Side-chain changes in a nanobody against an RNA 2',3'-cyclic phosphodiesterase

The target, RNA 2',3'-cyclic phosphodiesterase from Caulobacterales: MSLFPELDVPPSDRLFFGIFPPSPVAEAIAGRARDLKGGLGLSGAPLTPDRFHVTLHHIGDYAGLPRGIVAQALEAGEAASSAAPFEATFDQAASFNNRGNNPFVLQGGEGLAELHAFQKALGLAMAHAGLGKQVARQFNPHVTLLYDRALAPETPTAPVSWTVSEFVLIHSLLGQTRHVVLGRWPLKG

The starting nanobody, numbered sequentially along its chain: QVQLVESGGGLVQAGDSLTLSCAASGRTSSIDVSGWFRQHPGKEREFVASIMKLFGLTYYADSVKGRFTISRDDVKNMVYLQMNSLKPEDTAVYYCAAAPIYSVRRSAEDYDYWGQGTQVTVSS

Computed backbone of the complex, before any changes:
């Protein structure tokens, strides 16, 4: 028996910063996912609209949320909320190779320049709050549409855009299909 | 709907202590953060303290750190502000506030529900 039983359990708690498309845009993404699935012959079921999001920083996976990390993340979110709203545009779909459980995602190019800038600003706020080790080293913004055994080629698609006017801190319960919002910040400018 | 009612205000001498209480009623399970603000005559409300349901995290304005303590009792749906070492500068109407989403910052616009206020007067 472990002297520290909480350290022996597998991580069940994921903490991340993200953005979620507004409901009308999430519905448009769902339609796009169905069209792309059909056109590319993919078998995976599209995610439900409420699951579409872009992860900005994956902070960590834990056995129970650590109080200190959560407090630091909340301070970072508050600091980064002074940024102005911006546009995000996704205009390409592609698969990421993950050994037969492959995410099929929306990606973008120049239309994500401000999203990249915001993610970097949030990373700086995280470092100032004591989360420097948790800042994402690389950022490849994407919206996962479905998972599939097959890989699809990079495929241009009609643009999907929205104004990013808020971001969130999410507690994701691994092994469950549930996200809990721990913090929500409107972008004030 | 959430309703907030403050109590415990009054007239005290500089150096005294006072405890303010905030009773919440209605859909209180939706409250994730509670706070205290104060308003001097002719000025905007200013942040005093807040407490989150999550881990009981607390935040204080610099002017009250070390003197004031915010706490909560979830069974009674109460939030308290213990004010020690009171100064004449603490004289204000104190308002209880609550919101259904987390905010760690000191902005009145982040709060959805407000009480009517309770007067605290600290004489020299």
């Amino acid at each position: 028996m472990s002297l520290f039983p909480e350290l022996d359990v597998p991580p069940s708690d994921r903490l991340f910063f993200g953005i979620f498309p507004p409901s009308p845009v999430a519905e448009a993404i769902a339609g796009r996912a169905r069209d792309l699935k059909g056109g590319l012959g993919l078998s995976g079921a599209p995610l439900t609209p409420d699951r579409f999001h872009v992860t900005l920083h994956h902070i960590g996976d834990y056995a129970g949320l650590p109080r200190g990390i959560v407090a630091q993340a909340l301070e970072a979110g508050e600091a980064a909320s002074s940024a102005a709203p911006f546009e995000a545009t996704f205009d390409q779909a592609a698969s990421f190779n993950n050994r037969g459980n492959n995410p099929f995602v929306l990606q973008g190019g120049e239309g994500l320049a401000e999203l990249h800038a915001f993610q970097k600003a949030l990373g700086l706020a995280m470092a100032h709050a004591g989360l420097g080790k948790q800042v994402a080293r690389q950022f490849n913004p994407h919206v996962t549409l479905l998972y599939d055994r097959a890989l699809a080629p990079e495929t241009p698609t009609a643009p999907v855009s929205w104004t990013v006017s808020e971001f969130v801190l999410i507690h994701s319960l691994l092994g469950q299909t549930r996200h809990v919002v721990l913090g929500r910040w409107p972008l004030k400018g | 709907q959430v309703q907030l009612v403050e109590s415990g205000g009054g007239l005290v001498q500089a150096g005294d202590s006072l405890t303010l209480s905030c009773a919440a009623s209605g859909r209180t399970s939706s409250i994730d953060v509670s706070g205290w603000f104060r308003q001097h005559p002719g000025k905007e409300r200013e942040f005093v303290a807040s407490i989150m349901k999550l881990f009981g995290l607390t935040y204080y304005a610099d002017s009250v750190k070390g003197r004031f303590t915010i706490s909560r009792d979830d069974v009674k749906n109460m939030v308290y502000l213990q004010m020690n070492s009171l100064k004449p500068e603490d004289t204000a109407v104190y308002y209880c506030a609550a919101a259904p989403i987390y905010s760690v910052r000191r902005s009145a616009e982040d709060y959805d529900y407000w009480g009517q206020g309770t007067q605290v007067t600290v004489s020299s």

Every structure and outcome here is a computed prediction, and no binding was measured.

Candidate 1. Leu57→Pro, Ser103→Pro and Arg105→Met together were predicted to bind far more loosely than the starting nanobody, the first template. Leu57, in the binder's CDR2 loop, had rested on Arg67 and Ala71 of a target helix. In CDR3, Ser103 had made no lasting contact and Arg105 had only grazed the target's Glu78. The candidate had no reliable docked structure. Proline restricts the backbone and lacks an amide hydrogen, so either loop may have been distorted, but no single change could be blamed.

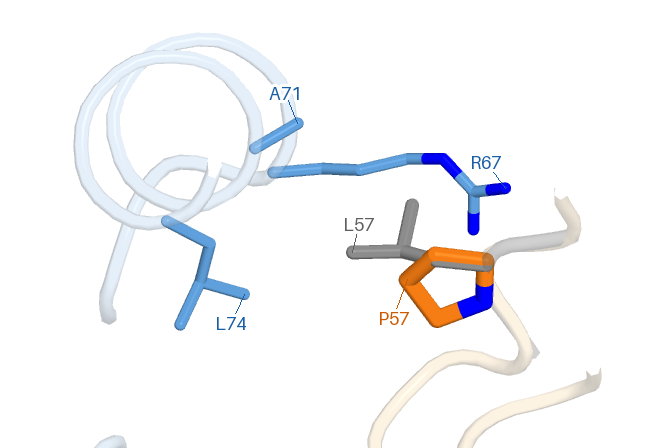
Leu57→Pro overlaid on the template's pose near target Arg67, Ala71 and Leu74, with the old side chain gray, the new one orange and target residues blue. Each close-up shows one of several predicted models, with close polar atoms joined by dashes; some don't hold up in repeat predictions, and the text doesn't count them.

Candidate 2. Against the target, Val104→Arg made for a far better predicted binder. This CDR3 valine had lain against the target's Leu74 and Glu78. Arginine kept contact with Glu78 and hydrogen-bonded to the target's Ser81 side chain and the backbone of Ser81 and Pro186. Its length and several hydrogen-bond donors probably suited these oxygens well enough to outweigh the like charge of target Lys188 nearby. The binder's Ile101 also gained contacts with target Val181 and Gly183, and its Tyr102 with Leu74. This candidate became the template.

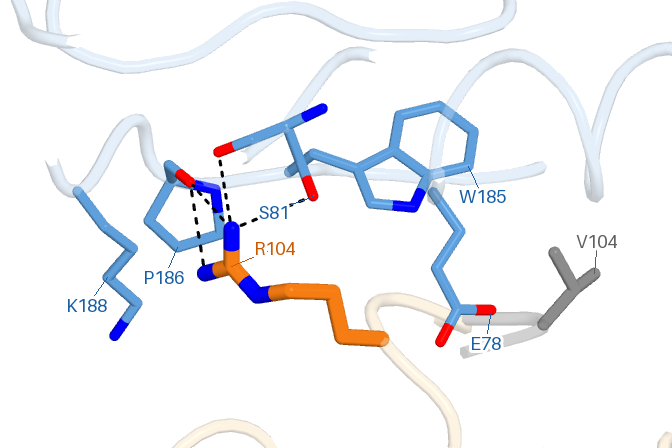
Val104→Arg, with the earlier binder overlaid on the candidate's pose, near target Glu78, Ser81, Trp185, Pro186 and Lys188.

Candidate 3. Combining Leu54→His, Ser103→Gln and Asp110→Tyr seemed to hurt predicted binding badly. In CDR2, histidine lost the contact Leu54 had made with target Leu182. In the template, Ser103 had hydrogen-bonded to the backbone of Arg184 on a target strand, whereas glutamine kept only the bond from its own backbone to Trp185. In CDR3, Asp110's salt bridge to target Lys188 gave way to a tyrosine that hydrogen-bonded to it and touched Pro186. The binder's Arg105 also lost a backbone bond to Glu78. Any of these losses could have contributed, and the template stayed.

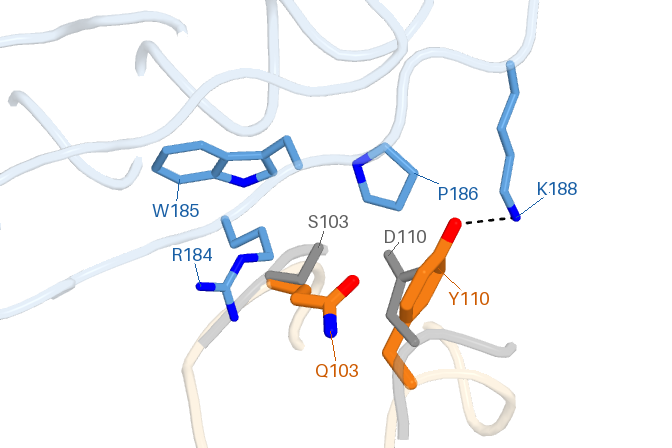
Ser103→Gln and Asp110→Tyr near target Arg184, Trp185, Pro186 and Lys188.

Candidate 4. The variant with Leu54→Arg, Gly56→Ser and Ser107→Asp was predicted to bind more strongly. Arg54 preserved leucine's contact with target Leu182 and added a hydrogen bond to His171, as a long side chain with a polar tip can. Ser56 made a backbone hydrogen bond to target Arg67, which glycine had only brushed. In CDR3, Asp107 came lightly against target Lys188, where serine had made no stable contact. The binder's Phe55 gained Leu182, while its Tyr102 lost a bond to Glu78. The credit could not be divided, and all three changes entered the template.

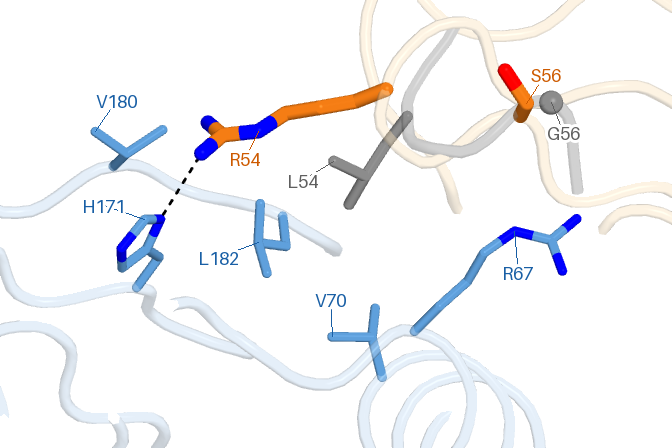
Leu54→Arg and Gly56→Ser near target Arg67, Val70, His171, Val180 and Leu182.

Candidate 5. Leu57→Thr in the binder was expected to lower affinity for the target sharply. Leucine had covered the target's Arg67 and Ala71, and with threonine no dependable complex emerged. Shorter, more polar and branched next to the backbone, threonine probably fitted this patch of helix poorly. The template kept Leu57.

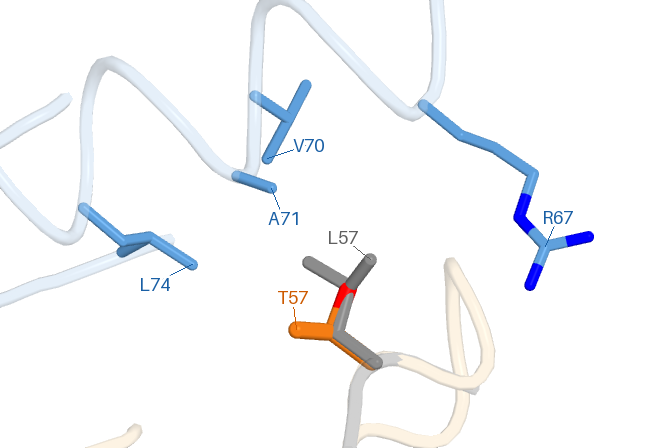
Leu57→Thr near target Arg67, Val70, Ala71 and Leu74.

Candidate 6. Ser103→Phe was flagged by the prediction as much looser than the template. The ring leaned on target Arg184, but both of serine's hydrogen bonds to the strand disappeared. So did the bonds from the binder's Arg54 to His171, Arg104 to Pro186 and Arg105 to Glu78. Losses across both loops suggested that the bulky ring had shifted the binder, and the change was dropped.

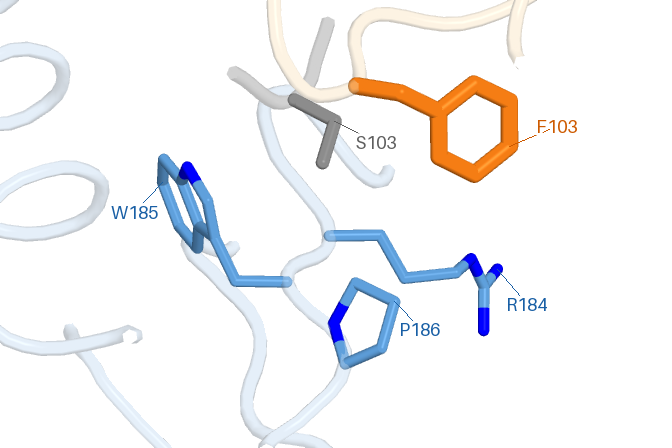
Ser103→Phe near target Arg184, Trp185 and Pro186.

Candidate 7. Leu57→Lys, Ile101→Ser and Arg104→Ser made for a far worse predicted binder, which could not be placed on the target with confidence. Lysine put a positive charge where leucine had touched target Arg67. The serines shortened two CDR3 side chains: Ile101, which had lain along target Val181, Gly183 and Arg184, and Arg104, which had reached Ser81 and Pro186. Each was a plausible cause, and none was carried forward.

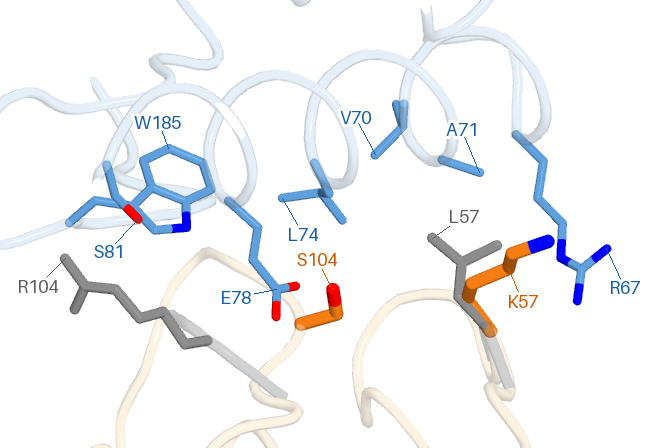
Arg104→Ser and Leu57→Lys overlaid on the template's pose near target Arg67, Ala71, Glu78, Ser81 and Trp185.

Candidate 8. The Leu57→Trp change seemed to do great harm to predicted binding. Leucine's fit against target Arg67 and Ala71 was replaced by no credible binding arrangement. Since both the smaller threonine and the larger tryptophan had fared badly, the site probably selected for size and shape as well as nonpolar character. Leu57 stayed.

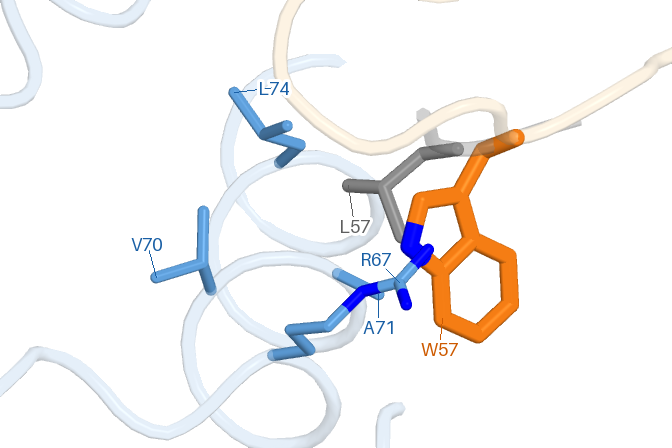
Leu57→Trp near target Arg67, Val70, Ala71 and Leu74.

Candidate 9. The Arg54→Tyr variant was predicted to bind far less strongly. Tyrosine kept contact with target Leu182 and added Leu65 and Val70, but gave up the hydrogen bond to His171. The binder's neighboring Phe55, which used the same nonpolar patch, lost its contact with Leu182. The two rings may have competed for space that a flexible arginine left free. The template kept Arg54.

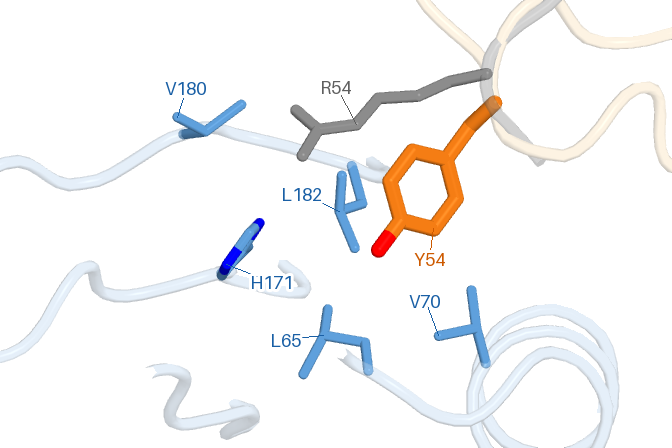
Arg54→Tyr near target Leu65, Val70, His171, Val180 and Leu182.

Candidate 10. Leu57→Phe, Ser103→Gly and Arg104→Gly in the binder were expected to lower affinity for the target. Phenylalanine extended leucine's contacts to target Val70 and Leu74, although the binder's Ser56 lost its bond to Arg67. The glycines only skimmed the target, forfeiting the hydrogen bonds of Ser103 and Arg104, while the binder's Tyr102 regained its bond to Glu78. The contacts did not explain why this decline was milder than those from single changes at these positions. Phenylalanine's own effect remained unknown, and the template stood.

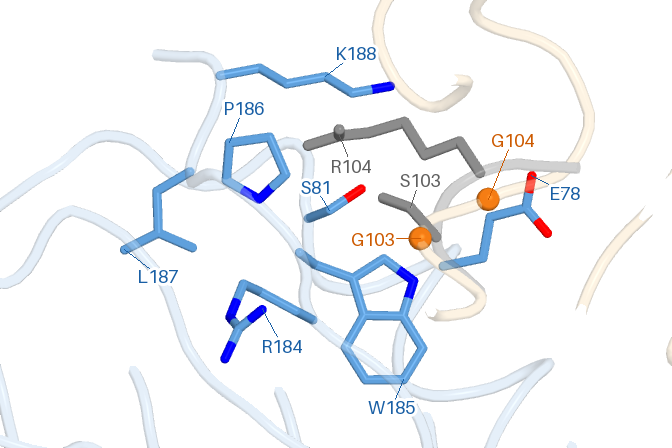
Arg104→Gly and Ser103→Gly near target Glu78, Ser81, Arg184, Trp185 and Pro186.

Candidate 11. Ser103→Tyr came out far looser than the template in the prediction. Tyrosine made only glancing contact with target Arg184 and Trp185, where serine had hydrogen-bonded to both, and the binder's Arg54 again lost His171. A hydroxyl at the end of a ring probably could not stand in for one held close to the backbone. Ser103 was retained.

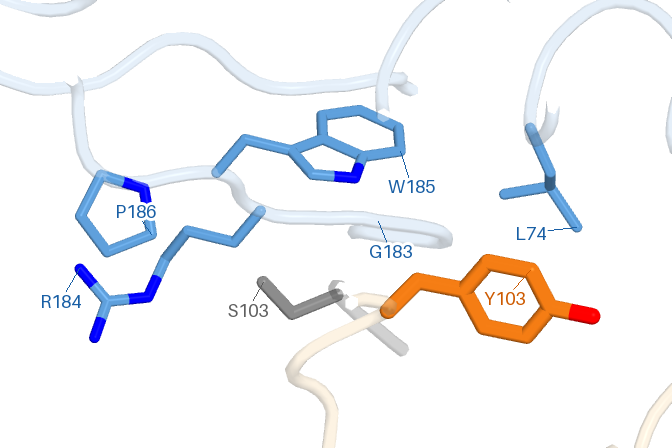
Ser103→Tyr near target Gly183, Arg184, Trp185 and Pro186.

Candidate 12. Against the target, Arg104→Val made for a much worse predicted binder. Restoring the original valine removed the side chain that had bonded to target Ser81 and Pro186, and no trustworthy complex was obtained. The changes adopted in candidate 4 apparently could not compensate for it, so Arg104 remained.

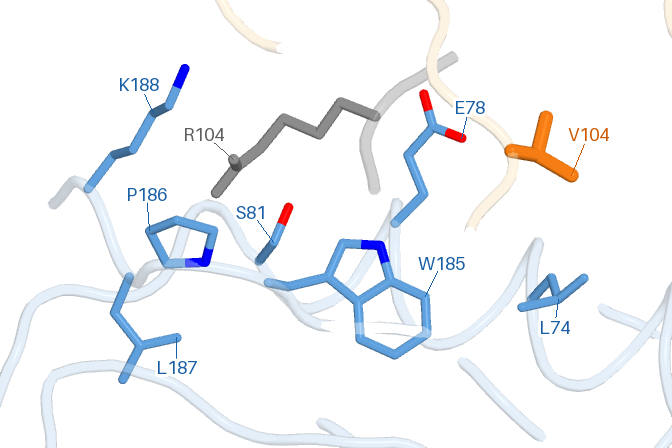
Arg104→Val overlaid on the template's pose near target Leu74, Glu78, Ser81, Pro186 and Lys188.

Candidate 13. The Ser56→Asn change seemed to do little to predicted binding. Asparagine made the same hydrogen bond to target Arg67 as serine. That bond came from the binder's backbone, which probably explained why the side chain mattered little. The template kept serine.

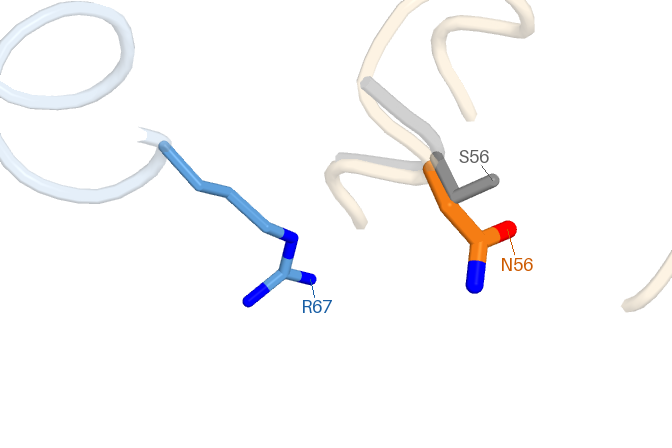
Ser56→Asn beside target Arg67.

Candidate 14. The Ser56→Ala variant was predicted to bind about as strongly as the template. The backbone bond to target Arg67 survived again, suggesting that serine's hydroxyl was dispensable. With nothing gained, the template was unchanged.

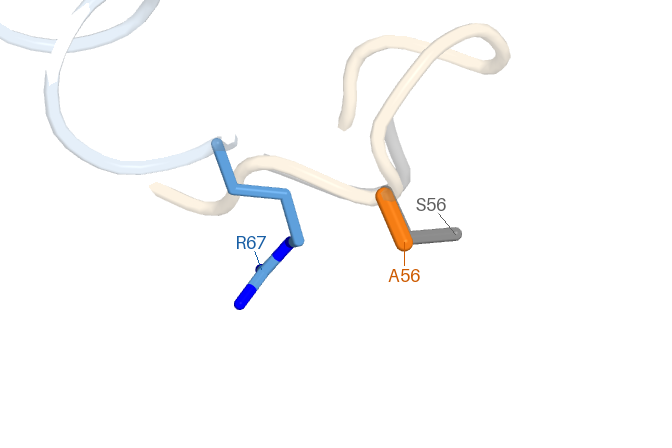
Ser56→Ala beside target Arg67.

Candidate 15. Phe55→Trp, Ile101→Tyr and Glu109→Gln in the binder were expected to reduce affinity greatly. Tryptophan kept all of phenylalanine's contacts, with target Leu65, Arg67, Val70 and Leu182. Tyr101 still touched target Val181 and Arg184 but lost Gly183. In CDR3, neutral Gln109 gave up glutamate's salt bridge to target Lys188. The binder's Tyr102 gained a bond to Glu78. The two losses were plausible causes, though crowding by tryptophan could not be excluded, and the template stayed.

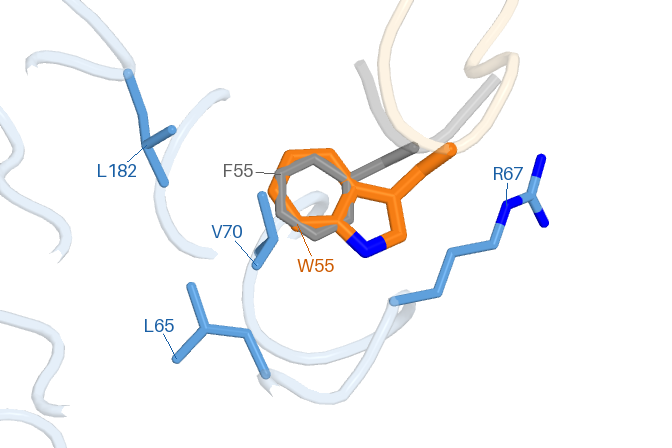
Phe55→Trp near target Leu65, Arg67, Val70 and Leu182.

Candidate 16. Asp110→Ser was flagged by the prediction as tighter than the template. In that template the aspartate had only grazed target Lys188, and serine made no persistent target contact. The binder's Tyr102 regained its hydrogen bond to Glu78, but it had also done so in the poorer candidates 10 and 15, so the contacts did not fully explain the gain. Removing a charge near the binder's acidic Asp107 and Glu109 may have eased repulsion within CDR3. The change was adopted.

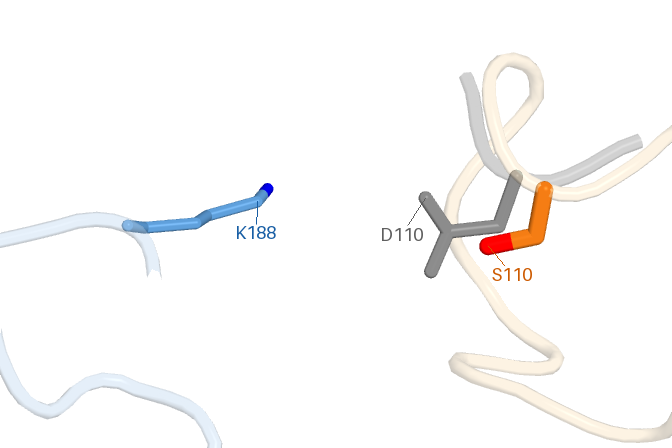
Asp110→Ser near target Lys188.

Candidate 16 was the best design overall, with a confidently modelled interface and far better predicted binding than the start. It carried Leu54→Arg, Gly56→Ser, Val104→Arg, Ser107→Asp and Asp110→Ser.

Its sequence was: QVQLVESGGGLVQAGDSLTLSCAASGRTSSIDVSGWFRQHPGKEREFVASIMKRFSLTYYADSVKGRFTISRDDVKNMVYLQMNSLKPEDTAVYYCAAAPIYSRRRDAESYDYWGQGTQVTVSS

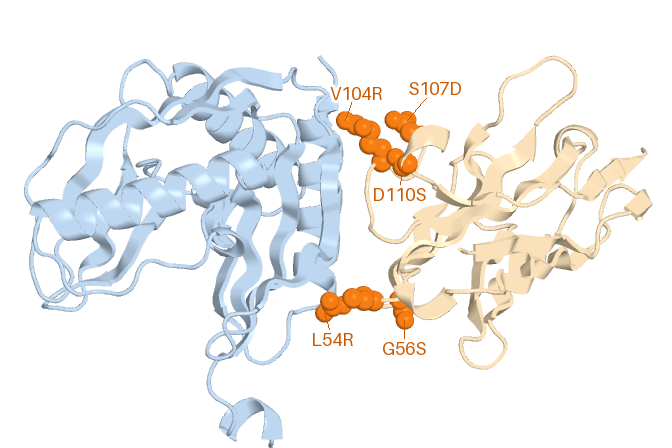
The whole final complex, with the target pale blue, the binder pale orange and the side chains that differ from the start as orange spheres.

The predictions favored a binder that spanned the target's helix and nearby strand. In CDR3, the clearest preferences were arginine at 104, reaching target Ser81 and Pro186, and a small hydrogen-bonding serine at 103, against the backbone of Arg184. Beside them, the binder's Ile101 and Tyr102 lay along the strand, Arg105 formed salt bridges with target Glu75 and Glu78, and Asp107 formed one with Lys188, although none of these four was changed alone. Position 110 did better with serine than with aspartate.

In CDR2, the predictions favored a medium-sized nonpolar leucine at 57, against target Arg67 and Ala71, and a flexible arginine at 54, reaching His171. The binder's Phe55 and Met52 covered nonpolar target surface, while position 56 accepted serine, alanine or asparagine. The changes to avoid were aromatic rings at 103, valine at 104, tyrosine at 54, and threonine or tryptophan at 57.